The target was a flavin reductase from an unclassified Micromonospora.

Target sequence: MEPHRPLKPLWVCAGCGDPWPCAVARLLLRARHETDRVRLYVLLTAVFAQAARDLYTLNPYDTPRPHALFARFVDWSDPRFR

Starting minibinder sequence: MPLSREERRRIEDEYDARFKRALRELIRRRGGEFPPDVVEVLRKILEAPPSIRLFFYLFFRSLPGEVFTAEEAAEFVGIHEELRRRLQ

Co-folded model of the target and the binder:
């Protein structure tokens, strides 16, 4: 079982309690996709879609803005940047 | 003069419909050319709540040119930019 997995629907890291993807999860995801960064970006966009639905459902009054959620889940993996 | 809540909702619904229509057409035209995981993401965007769907222009803007053409990306980014102008 992956220790740095997301606890859905809150999307916190099971291993460290940071918002998922935590620093360790990001490193592991990059390592797994080191030769196909476009596929990682596509995968994380699908994950963002689910996370946005979950977080909006749980807390519509304090839901982070979509740009902030996209940055959290996806932007760090942009294949145009290292 | 500020837009009322009802006027904003009507404009957002108009642009959401445009976004969905453009996305369905993209899938129809290019779905056989895209990798299956890209097609899956595009379908998830179609299923997304309206409240978040229009923010998926970021997906089109940020992905490398090897997946979408510049013209395809500009269409979705343009729908978002026009919506922002209408709501200002």
């Amino acid at each position: 079982m992956e220790p740095h997995r997301p606890l859905k629907p809150l999307w916190v890291c099971a291993g460290c309690g940071d918002p998922w993807p935590c620093a360790v999860a990001r490193l592991l995801l990059r390592a797994r996709h080191e030769t196909d960064r476009v596929r990682l970006y596509v995968l994380l966009t699908a994950v963002f879609a689910q996370a946005a639905r979950d977080l909006y459902t749980l807390n519509p009054y304090d839901t982070p803005r979509p740009h902030a959620l996209f940055a959290r889940f996806v932007d760090w993996s942009d294949p145009r940047f290292r | 003069m500020p837009l009322s809540r009802e006027e904003r909702r009507r404009i957002e619904d108009e642009y959401d419909a445009r976004f969905k229509r453009a996305l369905r057409e993209l899938i129809r035209r290019r779905g056989g050319e895209f990798p299956p995981d890209v097609v899956e993401v595009l379908r998830k965007i179609l299923e997304a709540p309206p409240s978040i769907r229009l923010f998926f222009y970021l997906f089109f803007r940020s992905l490398p040119g090897e997946v979408f053409t510049a013209e395809e990306a500009a269409e979705f980014v343009g729908i978002h930019e026009e919506l922002r102008r209408r709501l200002q």

All structures and binding outcomes described here were computed, not measured.

The first variant, Phe59His in binder helix 3, had a far lower predicted affinity than the starting design, which remained the baseline. Phe59 had rested against target Tyr41 and Thr45, whereas the variant could not be placed reliably on the target. The smaller, more polar histidine ring probably covered this patch poorly.

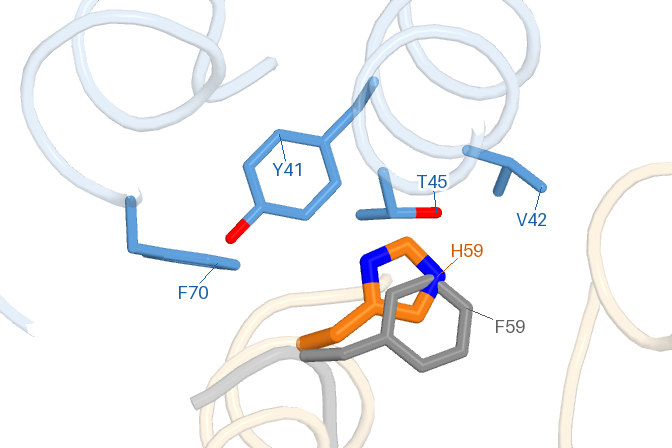
Phe59His near target Tyr41, Val42, Thr45 and Phe70, with the old side chain in gray, the new one in orange and target residues in blue. These views use one predicted model apiece and draw its polar contacts as dashes; the text goes by what most predictions agree on, which may be fewer bonds.

Phe55Asn, in the same helix, was expected to reduce affinity sharply. The phenylalanine had lain against target Pro66 and His67, and no dependable complex emerged without it. A short amide presumably could not replace the broad nonpolar face that an aromatic ring offers to proline.

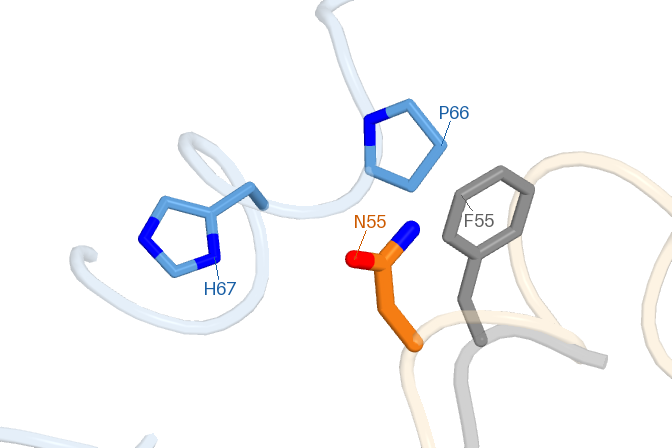
Phe55Asn beside target Pro66 and His67.

The Phe56Tyr variant was expected to be a much weaker binder. Phe56 had contacted target Thr45, Phe48 and Ala49, but with tyrosine the binding mode was uncertain. The added hydroxyl may have been hard to accommodate on this largely nonpolar surface.

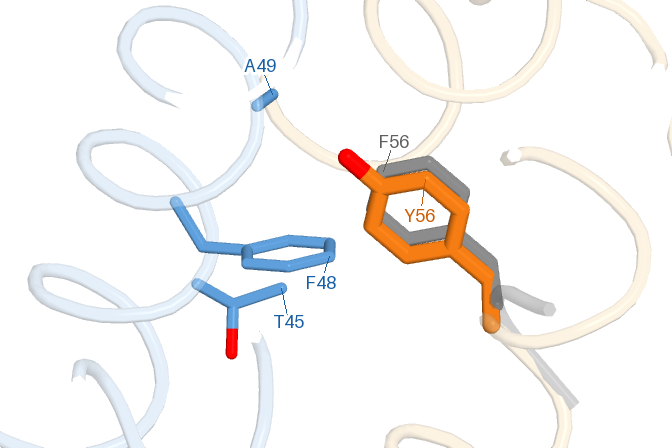
Phe56Tyr with target Thr45, Phe48 and Ala49.

With Leu58Phe in helix 3, predicted affinity was far higher, and the variant became the baseline. Leucine had reached only target Phe70, while phenylalanine also met Tyr41, Thr45 and Phe48. Elsewhere, binder Lys44 gained contact with target Ala49, binder Phe55 reached target Phe48, and binder Ile52 shifted from target Ala52 to Pro66. The larger ring appeared to fill space among the target's aromatic residues and seat the binder more closely.

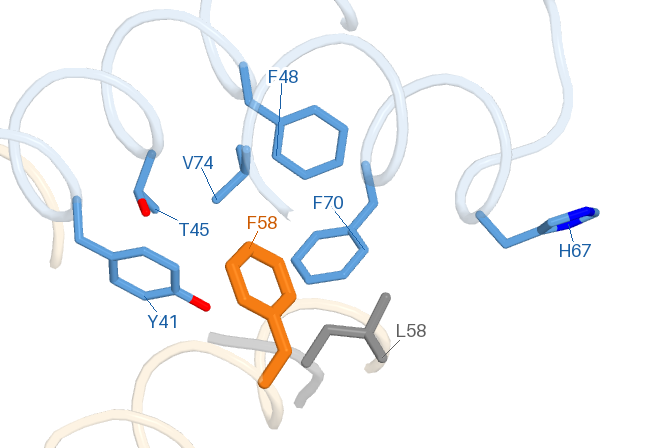
Leu58Phe among target Tyr41, Thr45, Phe48 and Phe70.

Ser51Ile and Phe56Trp together were expected to reduce affinity greatly. Loop residue Ser51 had made no consistent target contact, while Phe56 had sat against target Thr45, Phe48 and Ala49. The variant had no well-defined placement. Tryptophan may have been too bulky for this site, although its effect could not be separated from that of the loop change.

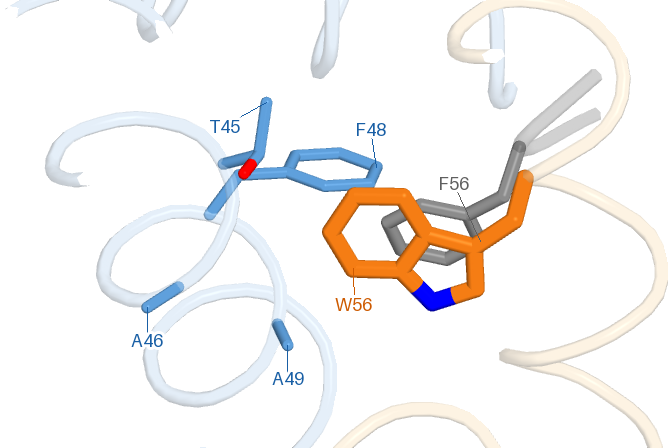
Phe56Trp with target Thr45, Ala46, Phe48 and Ala49.

Asp37His, in helix 2, gave a much lower predicted affinity. In the baseline, Asp37 had touched target Val42. Histidine kept that contact and lay against target Arg39, forming a hydrogen bond to it, while binder Pro49 and Ile52 gained contacts with target Tyr56 and Ala52, respectively. These additions did not explain the result, though losing a negative charge near Arg39 may have mattered.

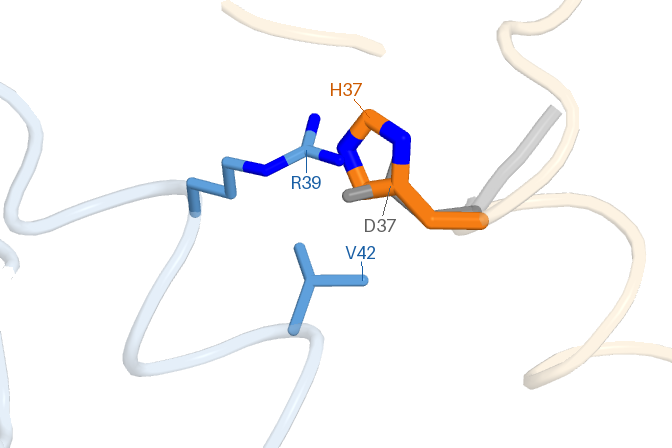
Asp37His beside target Arg39 and Val42.

The variant combining Leu42Phe and Ser62Ala was expected to be a stronger binder, and both changes entered the baseline. Position 42, in helix 2, had no persistent target contact with either side chain. In helix 3, Ser62 had formed hydrogen bonds to target Tyr41 and Asp78, which alanine gave up while staying against Tyr41. A small nonpolar group may have suited that ring, and alanine generally favors helices, but neither change was tested alone.

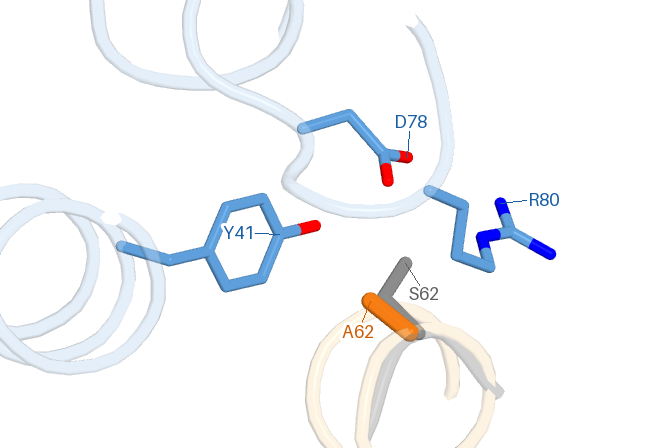
Ser62Ala near target Tyr41, Asp78 and Arg80.

Val38Met, in helix 2, lowered predicted affinity substantially. Binder Val38 had made a hydrophobic contact with target Val42, and the methionine variant could not be positioned with confidence. A compact, branched side chain probably fitted here better than a long, flexible one.

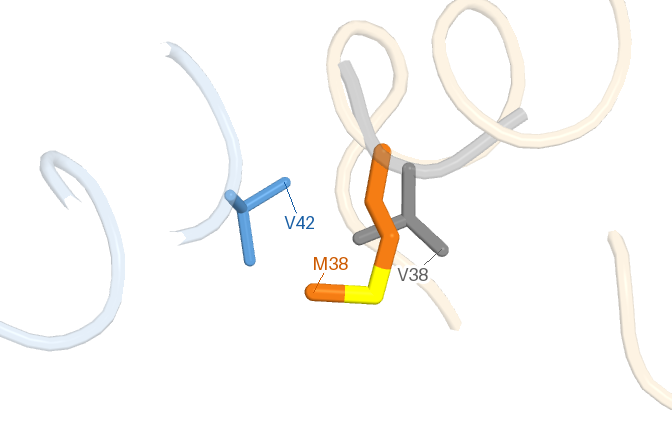
Binder Val38Met next to target Val42.

Pairing Glu47Asp with Leu63His was expected to produce a far weaker binder. Glu47 had only grazed target Arg53, whereas Leu63 had rested on target Val38 and Tyr41. No reliable complex was obtained. Placing a polar ring at a hydrophobic contact was a plausible cause, but the shorter acid could also have contributed.

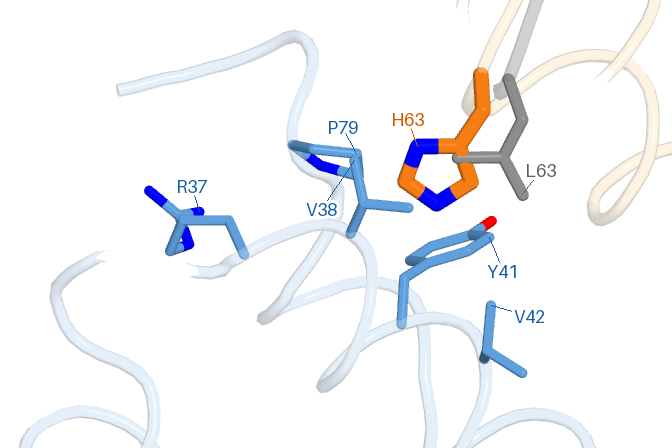
Leu63His, overlaid on the baseline pose, near target Val38, Tyr41 and Val42.

For Leu63Ile, predicted affinity was far below that of the baseline. Leucine's contacts with target Val38 and Tyr41 gave way to an uncertain binding mode. Since isoleucine is similar in size and hydrophobicity but branches nearer the backbone, the result suggested that shape mattered at this end of helix 3.

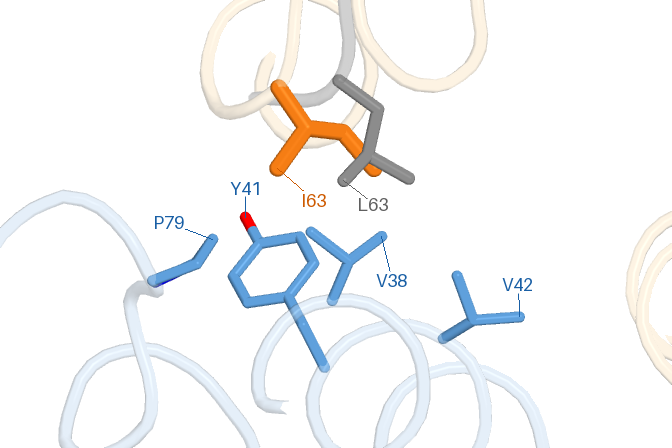
Leu63Ile with target Val38, Tyr41, Val42 and Pro79.

Pro49Ile, in the loop between helices 2 and 3, was expected to reduce affinity markedly. Pro49 had made only marginal contact with target Arg53, too little to explain the result or the variant's poorly defined placement. Proline restricts the backbone, so it may have held the loop in a useful shape.

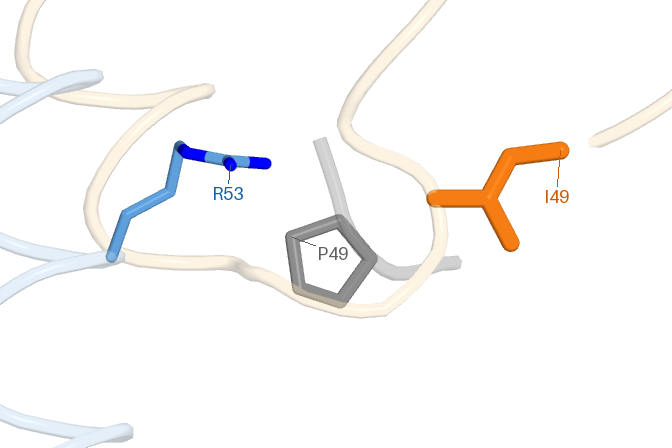
Pro49Ile, overlaid on the baseline pose, near target Arg53.

Ala62Gln gave a far lower predicted affinity. Glutamine retained alanine's contact with target Tyr41 and added a hydrogen bond to it, so the contacts alone did not account for the loss. The cost of ordering and desolvating a long polar side chain may have outweighed the new bond.

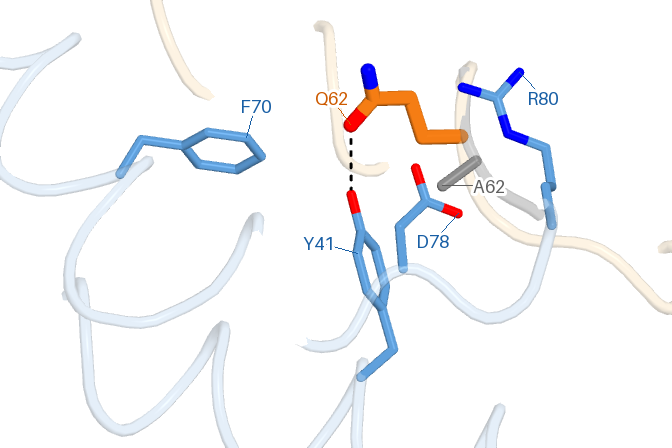
Ala62Gln among target Tyr41, Phe70, Asp78 and Arg80.

Phe56Tyr was tested again on the updated baseline and was expected to be a much weaker binder. This time the complex could be interpreted: tyrosine stayed against target Thr45 and Phe48 but lost Ala49, and binder Ile52 lost contact with target Pro66. Alongside the earlier tyrosine and tryptophan variants, this pointed to a site with little tolerance for a ring larger or more polar than phenylalanine's.

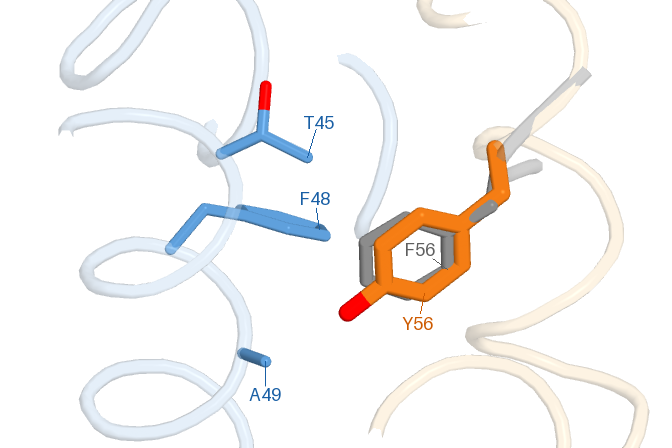
Phe56Tyr beside target Thr45, Phe48 and Ala49.

Arg61Leu, in helix 3, left predicted affinity essentially unchanged and was not carried forward. Arg61 had placed its positive charge close to target Arg80. Leucine removed that pairing but only brushed Arg80, while binder Phe58 gained contact with target Val74. Any repulsion between the arginines was probably minor, or its removal was offset by another cost.

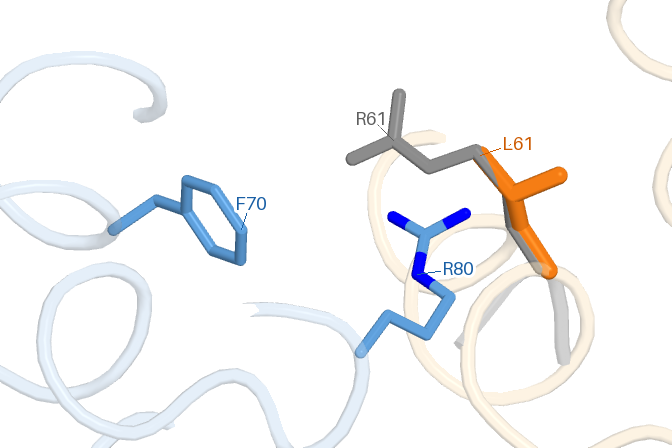
Arg61Leu near target Phe70 and Arg80.

The loop change Ile52Val was expected to reduce affinity steeply. Ile52 had leaned on target Pro66, and the valine variant had no trustworthy placement. Being one carbon smaller, valine may have lacked the reach to maintain this contact.

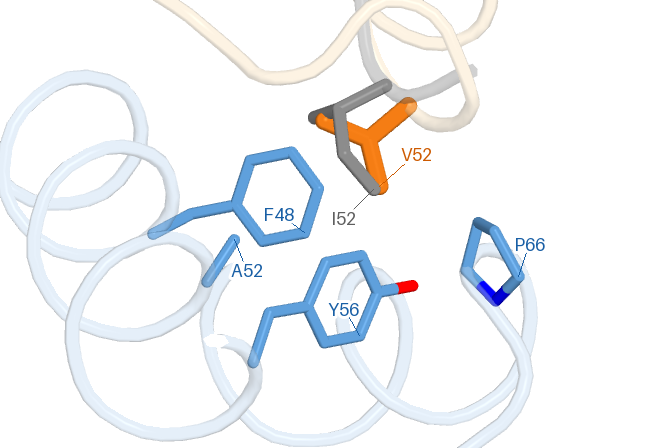
Ile52Val with target Phe48, Ala52, Tyr56 and Pro66.

With Phe59Leu, the binder was expected to be far weaker. Phe59 had covered target Tyr41, Val42 and Thr45 in the baseline, while leucine left the binding mode unresolved. As histidine had also fared poorly, this position appeared to need a side chain that was both aromatic and nonpolar.

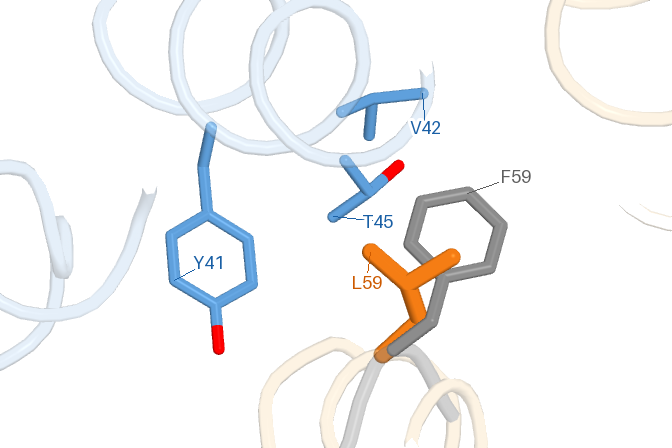
Phe59Leu beside target Tyr41, Val42 and Thr45.

Pro64Lys, in the loop after helix 3, was expected to enhance affinity and was retained. Neither the baseline proline nor the lysine made lasting contact with the target. However, binder Leu63 gained contact with target Phe81, and binder Arg61 was no longer close to target Arg80. The benefit was probably indirect, with a freer backbone letting the end of the helix settle differently.

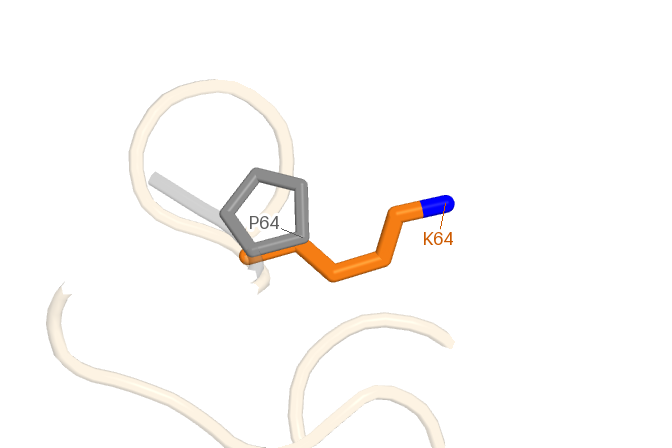
Pro64Lys, with no target residue close enough to be drawn.

The best design overall carried Leu42Phe, Leu58Phe, Ser62Ala and Pro64Lys. Its predicted affinity was far higher than that of the starting design, and its interface was modelled with confidence.

Final sequence: MPLSREERRRIEDEYDARFKRALRELIRRRGGEFPPDVVEVFRKILEAPPSIRLFFYFFFRALKGEVFTAEEAAEFVGIHEELRRRLQ

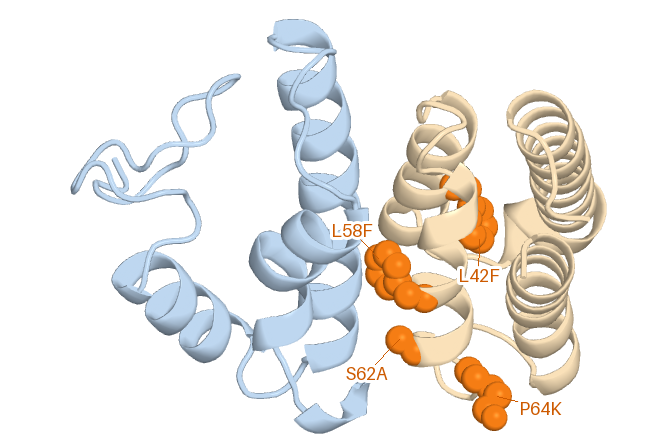
The final complex, with the target in pale blue, the binder in pale orange and side chains that differ from the start as orange spheres.

Overall, the predictions favored a cluster of phenylalanines at binder positions 55, 56, 58 and 59, covering the helical target surface around Tyr41, Thr45, Phe48 and Phe70. Around this core they favored aliphatic residues of specific size and shape: binder Val38 against target Val42, Ile52 against target Pro66, and Leu63 against target Val38, Tyr41 and Phe81. A small residue was preferred at position 62, where alanine was adopted together with Phe42, and lysine was preferred to proline at position 64. At the rim, the final model paired binder Asp37 and Glu47 with target Arg39 and Arg53 in salt bridges, which supported keeping both acids.

The predictions argued against polar groups in the aromatic cluster, rings larger than phenylalanine's at position 56, and replacing Pro49 with isoleucine. Even conservative changes to the surrounding aliphatic residues were costly, and added hydrogen bonds did not ensure higher predicted affinity. A close nonpolar fit was the most consistently favored feature.